The target was a 2Fe-2S iron-sulfur cluster binding domain-containing protein from Pseudomonadota.

Target sequence: MTQPRAQSRSQTPAQTAAPTDLTVHVNGRAVSVPAADADMSLAEFLHERLDLTGTKVCCGIGVCRACTVGLRNRSNALMEKTLACVTPMSAVANQYVYTVESLANGARLSPLQQAFLEGFAFQCGYCTPGFLMAATALLDHLKGYRLSAEQLDAAIDTWVGGNLCRCTGYVKYRAAIKQAVHRQWQDGA

Starting minibinder: GPMTRAEAIRELQENLREVERTVSILLPTGFPRLYRAAEAFLDDPEGADLSDEELRELAEHIRRAR

In silico complex, binder last:
């Protein structure tokens, strides 16, 4: 019957390796994530800890994709996308998260946001941030890399076509994304 | 005339980053010939397991994509 007191030299083994504090970069700023928050979803952390409310959660189970954010696994990697509502903070440790708030410079909209506005490519505002971030990731992959019209249609449908809102919203999102891609290709040549 | 095998291999070797993009961008789509050829070339940049047609089609795609 040995008490922990007797372990000043021989420790009672730590029963768990508690998660240590993590670092995640959000919109260009390093953020410390307390170990207690490591299992918190990225969406919840953005809302509750950082007051970044642009990322929307509808289904909460990874189906509707409204919660899409950008993710780079290194600061200069191509941007991928992830579903913030089902991604724990531990899964993005030492990575670079980008939310819709990162797309604007002050009151000025990004070219992609402007194309969405001009084409009425939004519905209630819950779907749009996810579409914008998925499209931003696609535009990053397409910088200096051109596709045929058929290939571009397929890429858009794959990268952003999982959104459950299908009415005039998706058609308008698709058109706005195509316009933004073509503008980017014109500027890059 | 048509790109030779050696020209296609040289084009692809000089543009490996774009070959990588072909895999990442087209893998989730319905264009399996191009991304499978890209994967095979990344595994073996001498292109030994790729036909002349596969190498030429991939190299022409990379030229257009750049």
């Amino acid at each position: 019957m040995t008490q922990p007191r007797a372990q000043s030299r021989s420790q009672t083994p730590a029963q768990t390796a508690a998660p240590t504090d993590l670092t995640v970069h959000v919109n260009g700023r390093a953020v410390s994530v307390p170990a207690a928050d490591a299992d918190m979803s990225l969406a919840e952390f953005l809302h509750e800890r950082l007051d970044l409310t642009g990322t929307k959660v509808c289904c909460g189970i990874g189906v509707c994709r409204a919660c899409t954010v950008g993710l780079r696994n290194r600061s200069n990697a191509l941007m991928e996308k992830t579903l913030a509502c089902v991604t724990p903070m531990s899964a993005v440790a030492n990575q670079y998260v980008y939310t819709v708030e990162s797309l604007a410079n002050g009151a000025r909209l990004s070219p992609l946001q402007q194309a969405f506005l001009e084409g009425f490519a939004f519905q209630c505002g819950y779907c749009t941030p996810g579409f914008l971030m998925a499209a931003t990731a696609l535009l990053d992959h397409l910088k200096g890399y051109r596709l045929s019209a058929e290939q571009l249609d397929a890429a858009i449908d794959t990268w952003v076509g999982g959104n459950l809102c299908r009415c005039t919203g998706y058609v308008k999102y698709r058109a706005a994304i195509k316009q933004a891609v073509h503008r980017q290709w014109q500027d890059g040549a | 005339g048509p790109m030779t095998r050696a020209e296609a291999i040289r084009e692809l070797q000089e543009n490996l980053r774009e070959v990588e993009r072909t895999v990442s961008i087209l893998l989730p789509t319905g264009f399996p010939r191009l991304y499978r050829a890209a994967e095979a070339f990344l595994d073996d940049p001498e292109g030994a397991d790729l036909s002349d047609e596969e190498l030429r089609e991939l190299a022409e795609h990379i030229r257009r994509a750049r």

All structures and outcomes here were computed, so "better" and "poorer" describe predictions rather than measured binding.

## Variant 1: I25G/P28T

Changing the binder's I25, in helix 2, to glycine and its loop residue P28 to threonine gave a poorer predicted binder than the start. Neither design could be placed reliably on the target, so contacts could not explain the result. Both changes allowed more backbone freedom, which may have loosened this segment. The start remained the running best.

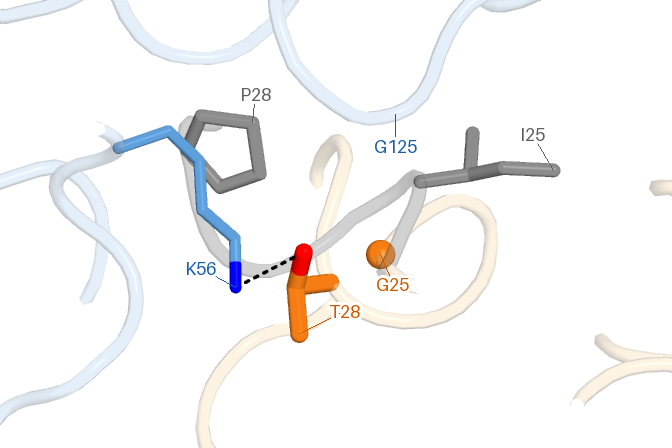
I25G/P28T near target K56 and G125, with the old binder overlaid on the new pose, old side chains in gray, new ones in orange and target residues in blue. The close-ups each come from a single predicted structure, whose polar contacts are dashed; some don't hold up in repeat predictions, and the text doesn't count them.

## Variant 2: R21H/P28N

With R21H in helix 2 and P28N in the loop, predicted affinity fell. The binding position was again uncertain. The loss could have come from replacing a long, positive arginine with a shorter, mostly neutral histidine, from removing the rigid proline, or from both.

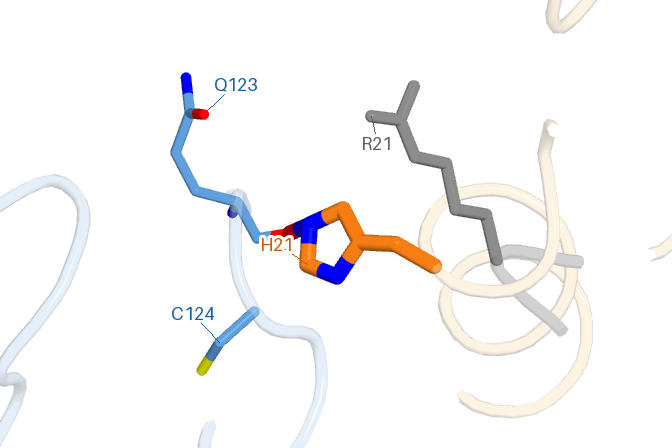
R21H near target Q123 and C124, with the old binder overlaid on the new pose.

## Variant 3: P28H

On its own, P28H was expected to hurt binding. There were no dependable contacts to compare, but every variant lacking P28 had fared worse, suggesting that the proline helped to shape the binder's loop.

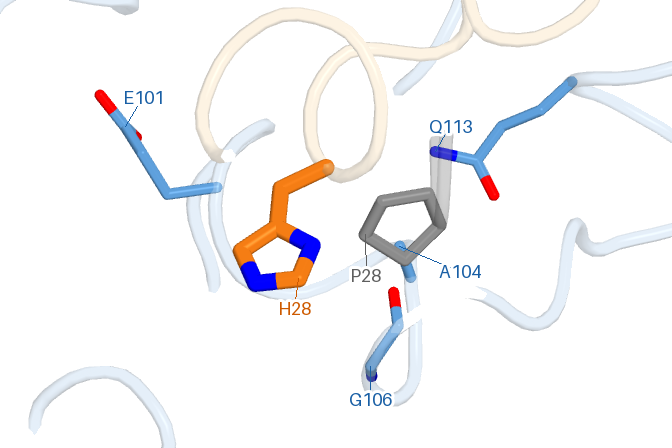
P28H near target E101, A104, G106 and Q113, with the old binder overlaid on the new pose.

## Variant 4: I25V

The helix 2 change I25V left predicted affinity about the same and was not kept. Valine is one carbon smaller than isoleucine but likewise branches at the beta carbon, next to the backbone. This modest trim left the binder's placement unresolved.

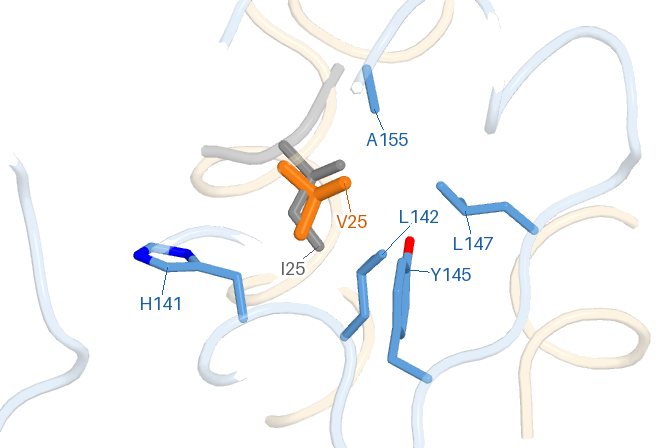
I25V among target H141, L142, Y145, L147 and A155.

## Variant 5: F31E

The loop variant F31E was expected to be a weaker binder than the start. A negative charge replaced an aromatic ring, perhaps removing useful hydrophobic surface, although the modelled complexes were too uncertain to show what either side chain touched.

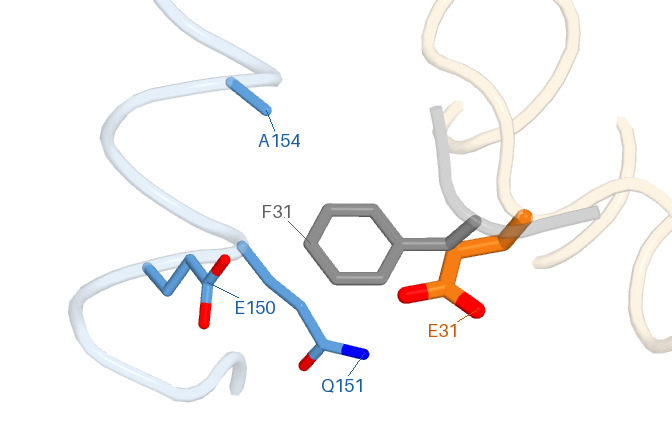
F31E beside target E150, Q151 and A154.

## Variant 6: F31K/A65Y

Pairing F31K in the loop with A65Y in helix 4 lowered predicted affinity, again without a trustworthy pose. Both charges had now fared poorly at binder position 31, consistent with a preference for a hydrophobic residue. Here, however, the bulky new tyrosine could equally have been responsible.

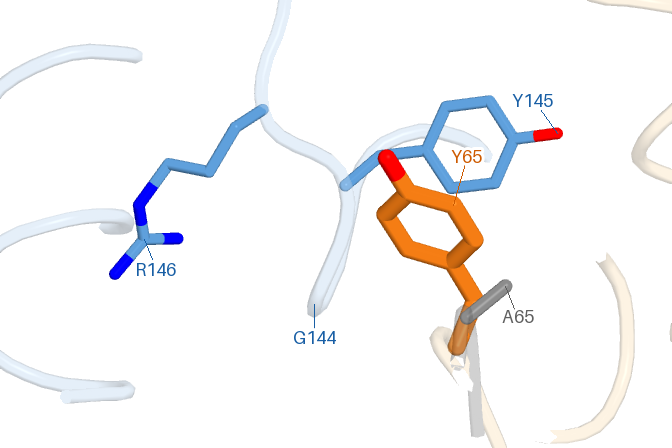
A65Y near target G144, Y145 and R146, with the old binder overlaid on the new pose.

## Variant 7: R21E/I25E

R21E/I25E put two glutamates into helix 2 and produced a poorer predicted binder. One change reversed a charge, while the other replaced a hydrophobic side chain about a turn away. Without reliable contacts, neither could be singled out. The start was still the running best.

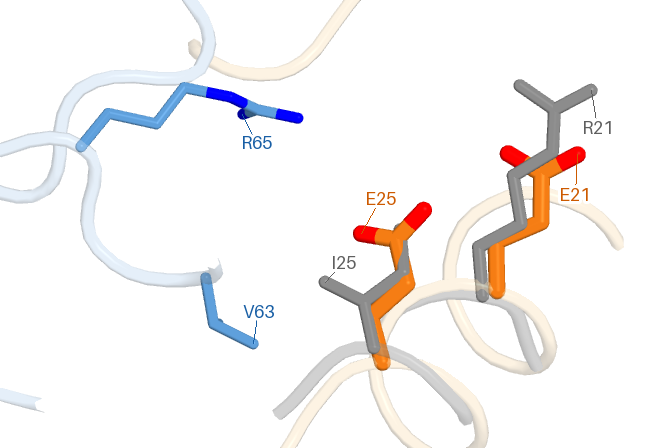
R21E/I25E near target V63 and R65, with the old binder overlaid on the new pose.

## Variant 8: I25L

With I25L in helix 2, predicted affinity rose, and this variant became the running best. Where the start had no well-defined pose, the binder's L25 now rested against target H141, L142 and Y145.

Leucine and isoleucine contain the same atoms, but leucine branches farther from the backbone and is more comfortable in a helix. Since valine had made no real difference, hydrophobicity alone was probably insufficient: leucine's shape seemed to suit this patch of rings and aliphatic carbon. The earlier glycine and glutamate variants fitted that reading, though each carried a second change.

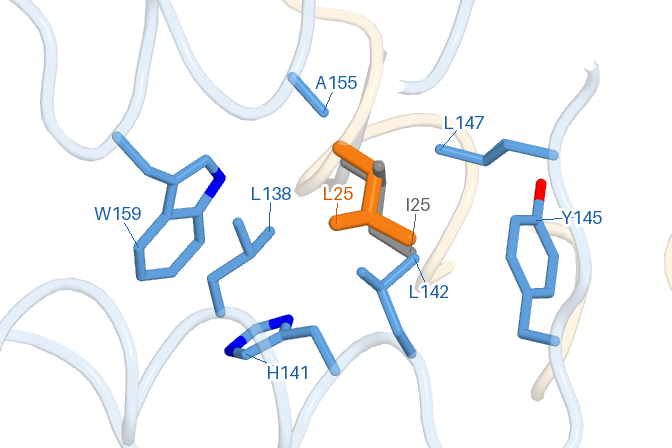
I25L among target L138, H141, L142, Y145, L147, A155 and W159.

## Variant 9: E18D/G30K

Adding E18D in helix 2 and G30K in the loop made a better predicted binder, and both were carried forward. The binder's D18 lay against target Y145, as E18 had, keeping the charge on a shorter side chain. Its K30 grazed target A154, whereas G30 had made no consistent contact.

Elsewhere, the binder's R17 gained a hydrogen bond to the backbone of target N76 and packing against target L78. The benefit may therefore have been partly indirect, and it could not be assigned to either change alone.

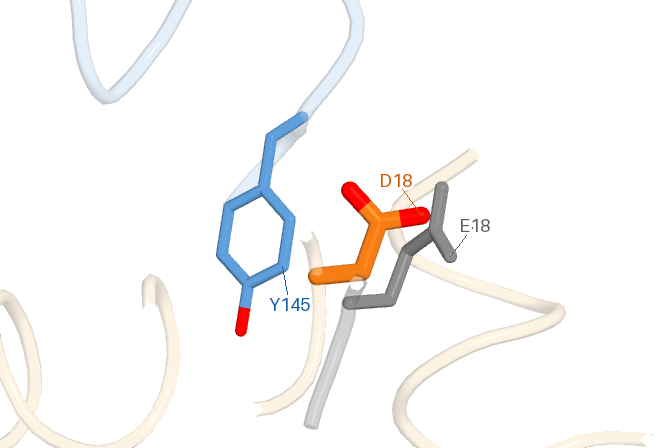
E18D beside target Y145.

## Variant 10: R21D

R21D, in helix 2, was expected to be a far weaker binder than the running best. The binder's R21 had lain against target L78 and Y145 while hydrogen-bonding to the backbone of target H141 and K143. With D21, the complex could no longer be modelled with confidence.

Arginine offers a long stalk for packing and a tip that donates hydrogen bonds to backbone carbonyls. Short, negative aspartate could probably do neither job. The earlier histidine and glutamate variants pointed the same way, less cleanly, and R21 stayed.

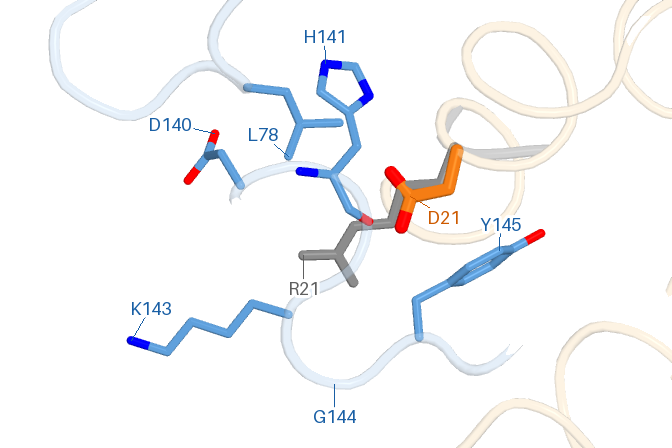
R21D overlaid on the earlier design's pose, near target L78, H141, K143 and Y145.

## Variant 11: L27I/A65L

When the loop change L27I was combined with A65L in helix 4, predicted affinity fell steeply, and neither was kept. Previously, the binder's L27 had touched target A154, while its A65 sat against target Y145 and shared a backbone-to-backbone hydrogen bond with target R146. The variant had no reliable pose.

Such a bond requires the two chains to approach closely, so leucine may have been too large at position 65. Beta branching at position 27 could also have contributed.

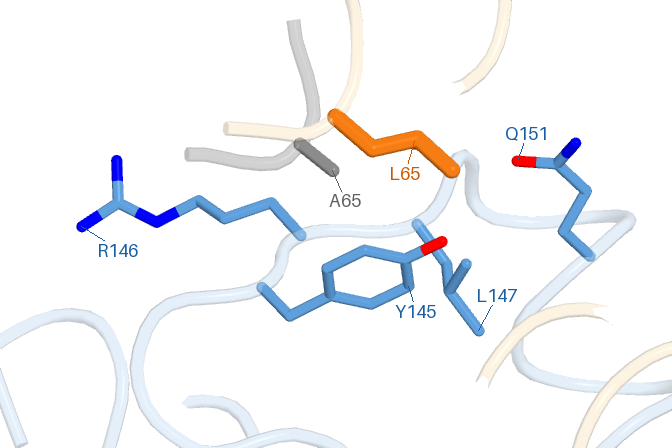
A65L beside target Y145, R146, L147 and Q151.

## Variant 12: L27P/A40R

L27P in the loop, together with A40R in helix 3, gave a far better predicted binder and a new running best. The binder's P27 kept leucine's contact with target A154, and position 40 had no persistent target contact before or after. The new packing came from neighbours: binder L25 reached target A155, and binder L26 reached target L147.

Proline restricts the backbone and may have held these leucines in a favorable arrangement, which isoleucine would not have enforced. An indirect effect of R40 on helix stability or overall charge could not be excluded.

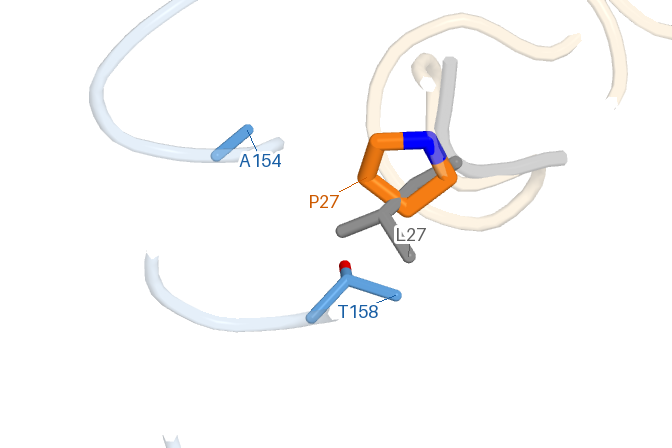
L27P beside target A154 and T158.

## Variant 13: I62Y/R66E

I62Y in helix 4 and R66E at the binder's C terminus were together expected to hurt binding greatly, and were dropped. The binder's I62 had only brushed target Y145, and its R66 had just reached target G144, yet the variant lost its well-defined pose. Those light contacts did not explain so large an effect; crowding by tyrosine and the charge reversal were both possible causes.

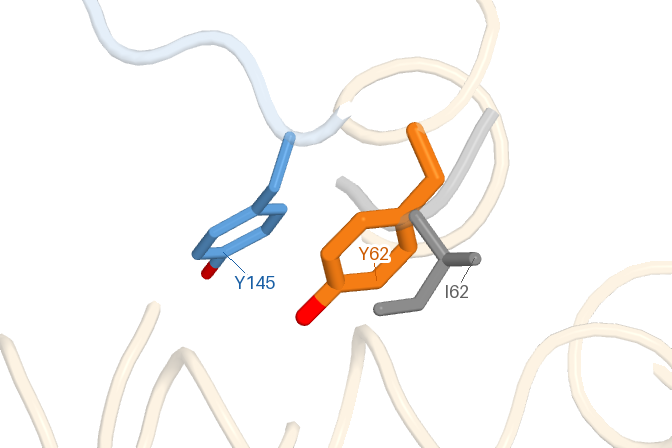
I62Y beside target Y145.

## Variant 14: L26I

Predicted affinity was essentially unchanged by the loop change L26I, so the running best kept leucine. The binder's L26 had contacted target L147 and Q151, whereas I26 retained only Q151, and binder L25 lost its contact with target A155. These contacts had appeared with L27P/A40R, and losing them so cheaply suggested that they did not by themselves explain that variant's gain.

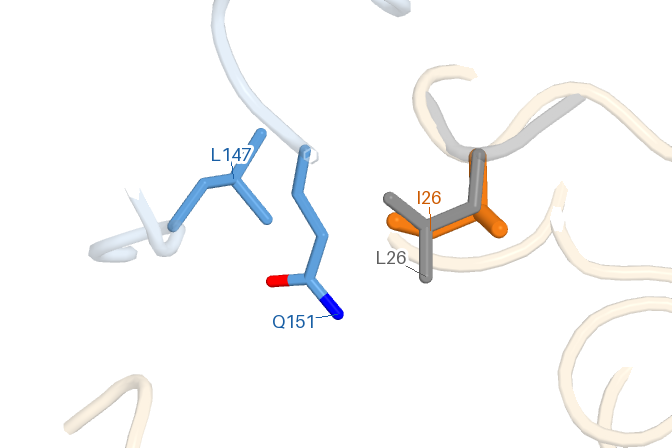
L26I beside target L147 and Q151.

## Variant 15: A65H

A65H, in helix 4, made a much poorer predicted binder and was not kept. The binder's H65 preserved the backbone bond with target R146, added a hydrogen bond to that residue's backbone, and leaned on target R146 and L147. However, alanine's packing against target Y145 disappeared and the pose shifted. Binder T22 lost its backbone hydrogen bond to target Y145, and binder L26 parted from target L147.

Histidine apparently made its local contacts at the expense of the wider fit. This single change supported a need for a small residue here, in line with the paired tyrosine and leucine variants.

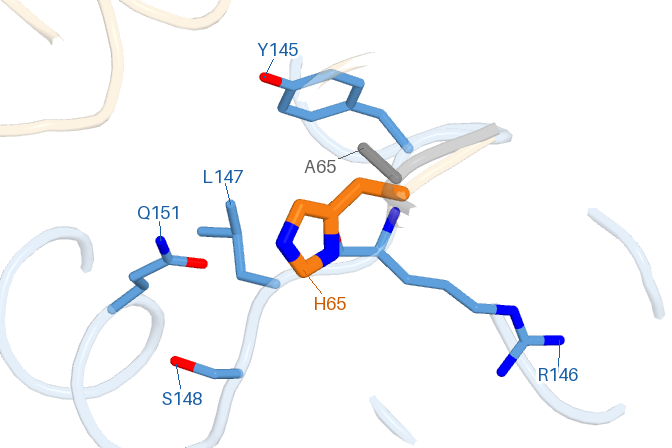
A65H among target Y145, R146, L147, S148 and Q151.

## The overall best design

Variant 12 was the overall best. It carried E18D/I25L/L27P/G30K/A40R, had a confidently modelled interface and was expected to be a far stronger binder than the start.

Final sequence: GPMTRAEAIRELQENLRDVERTVSLLPPTKFPRLYRAAERFLDDPEGADLSDEELRELAEHIRRAR

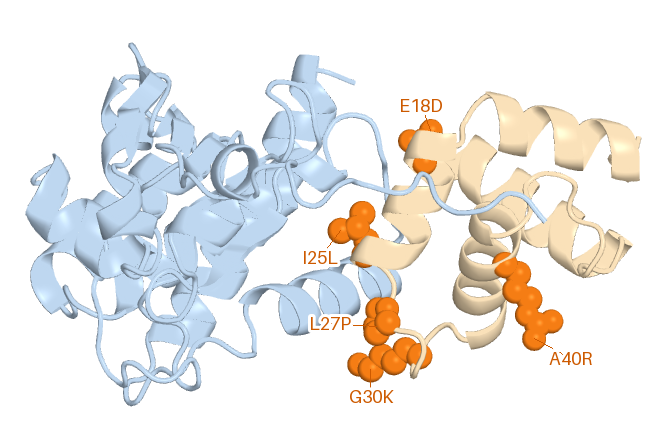
The whole final complex, with the target in pale blue, the binder in pale orange and side chains that differ from the start as orange spheres.

## What the target wanted

The predictions favored a binder that surrounded target Y145, using binder D18, R21, T22 and L25 from helix 2 and H61 and A65 from helix 4. Single changes gave the clearest preferences: arginine at 21 for packing and backbone hydrogen bonds, leucine at 25 for the patch around target H141, L142 and W159, and a small alanine at 65 where the backbones met.

In the binder's loop, leucine or isoleucine served at 26, and F31 lay against target E150 and Q151. Proline was favored at 28 and probably at 27, although P27, like D18, K30 and R40, was tested only in a pair.

The predictions argued against an acidic residue at binder position 21, bulk at 65 and charge at 31. With less certainty about the individual causes, they also disfavored glycine or glutamate at 25 and the combination I62Y/R66E.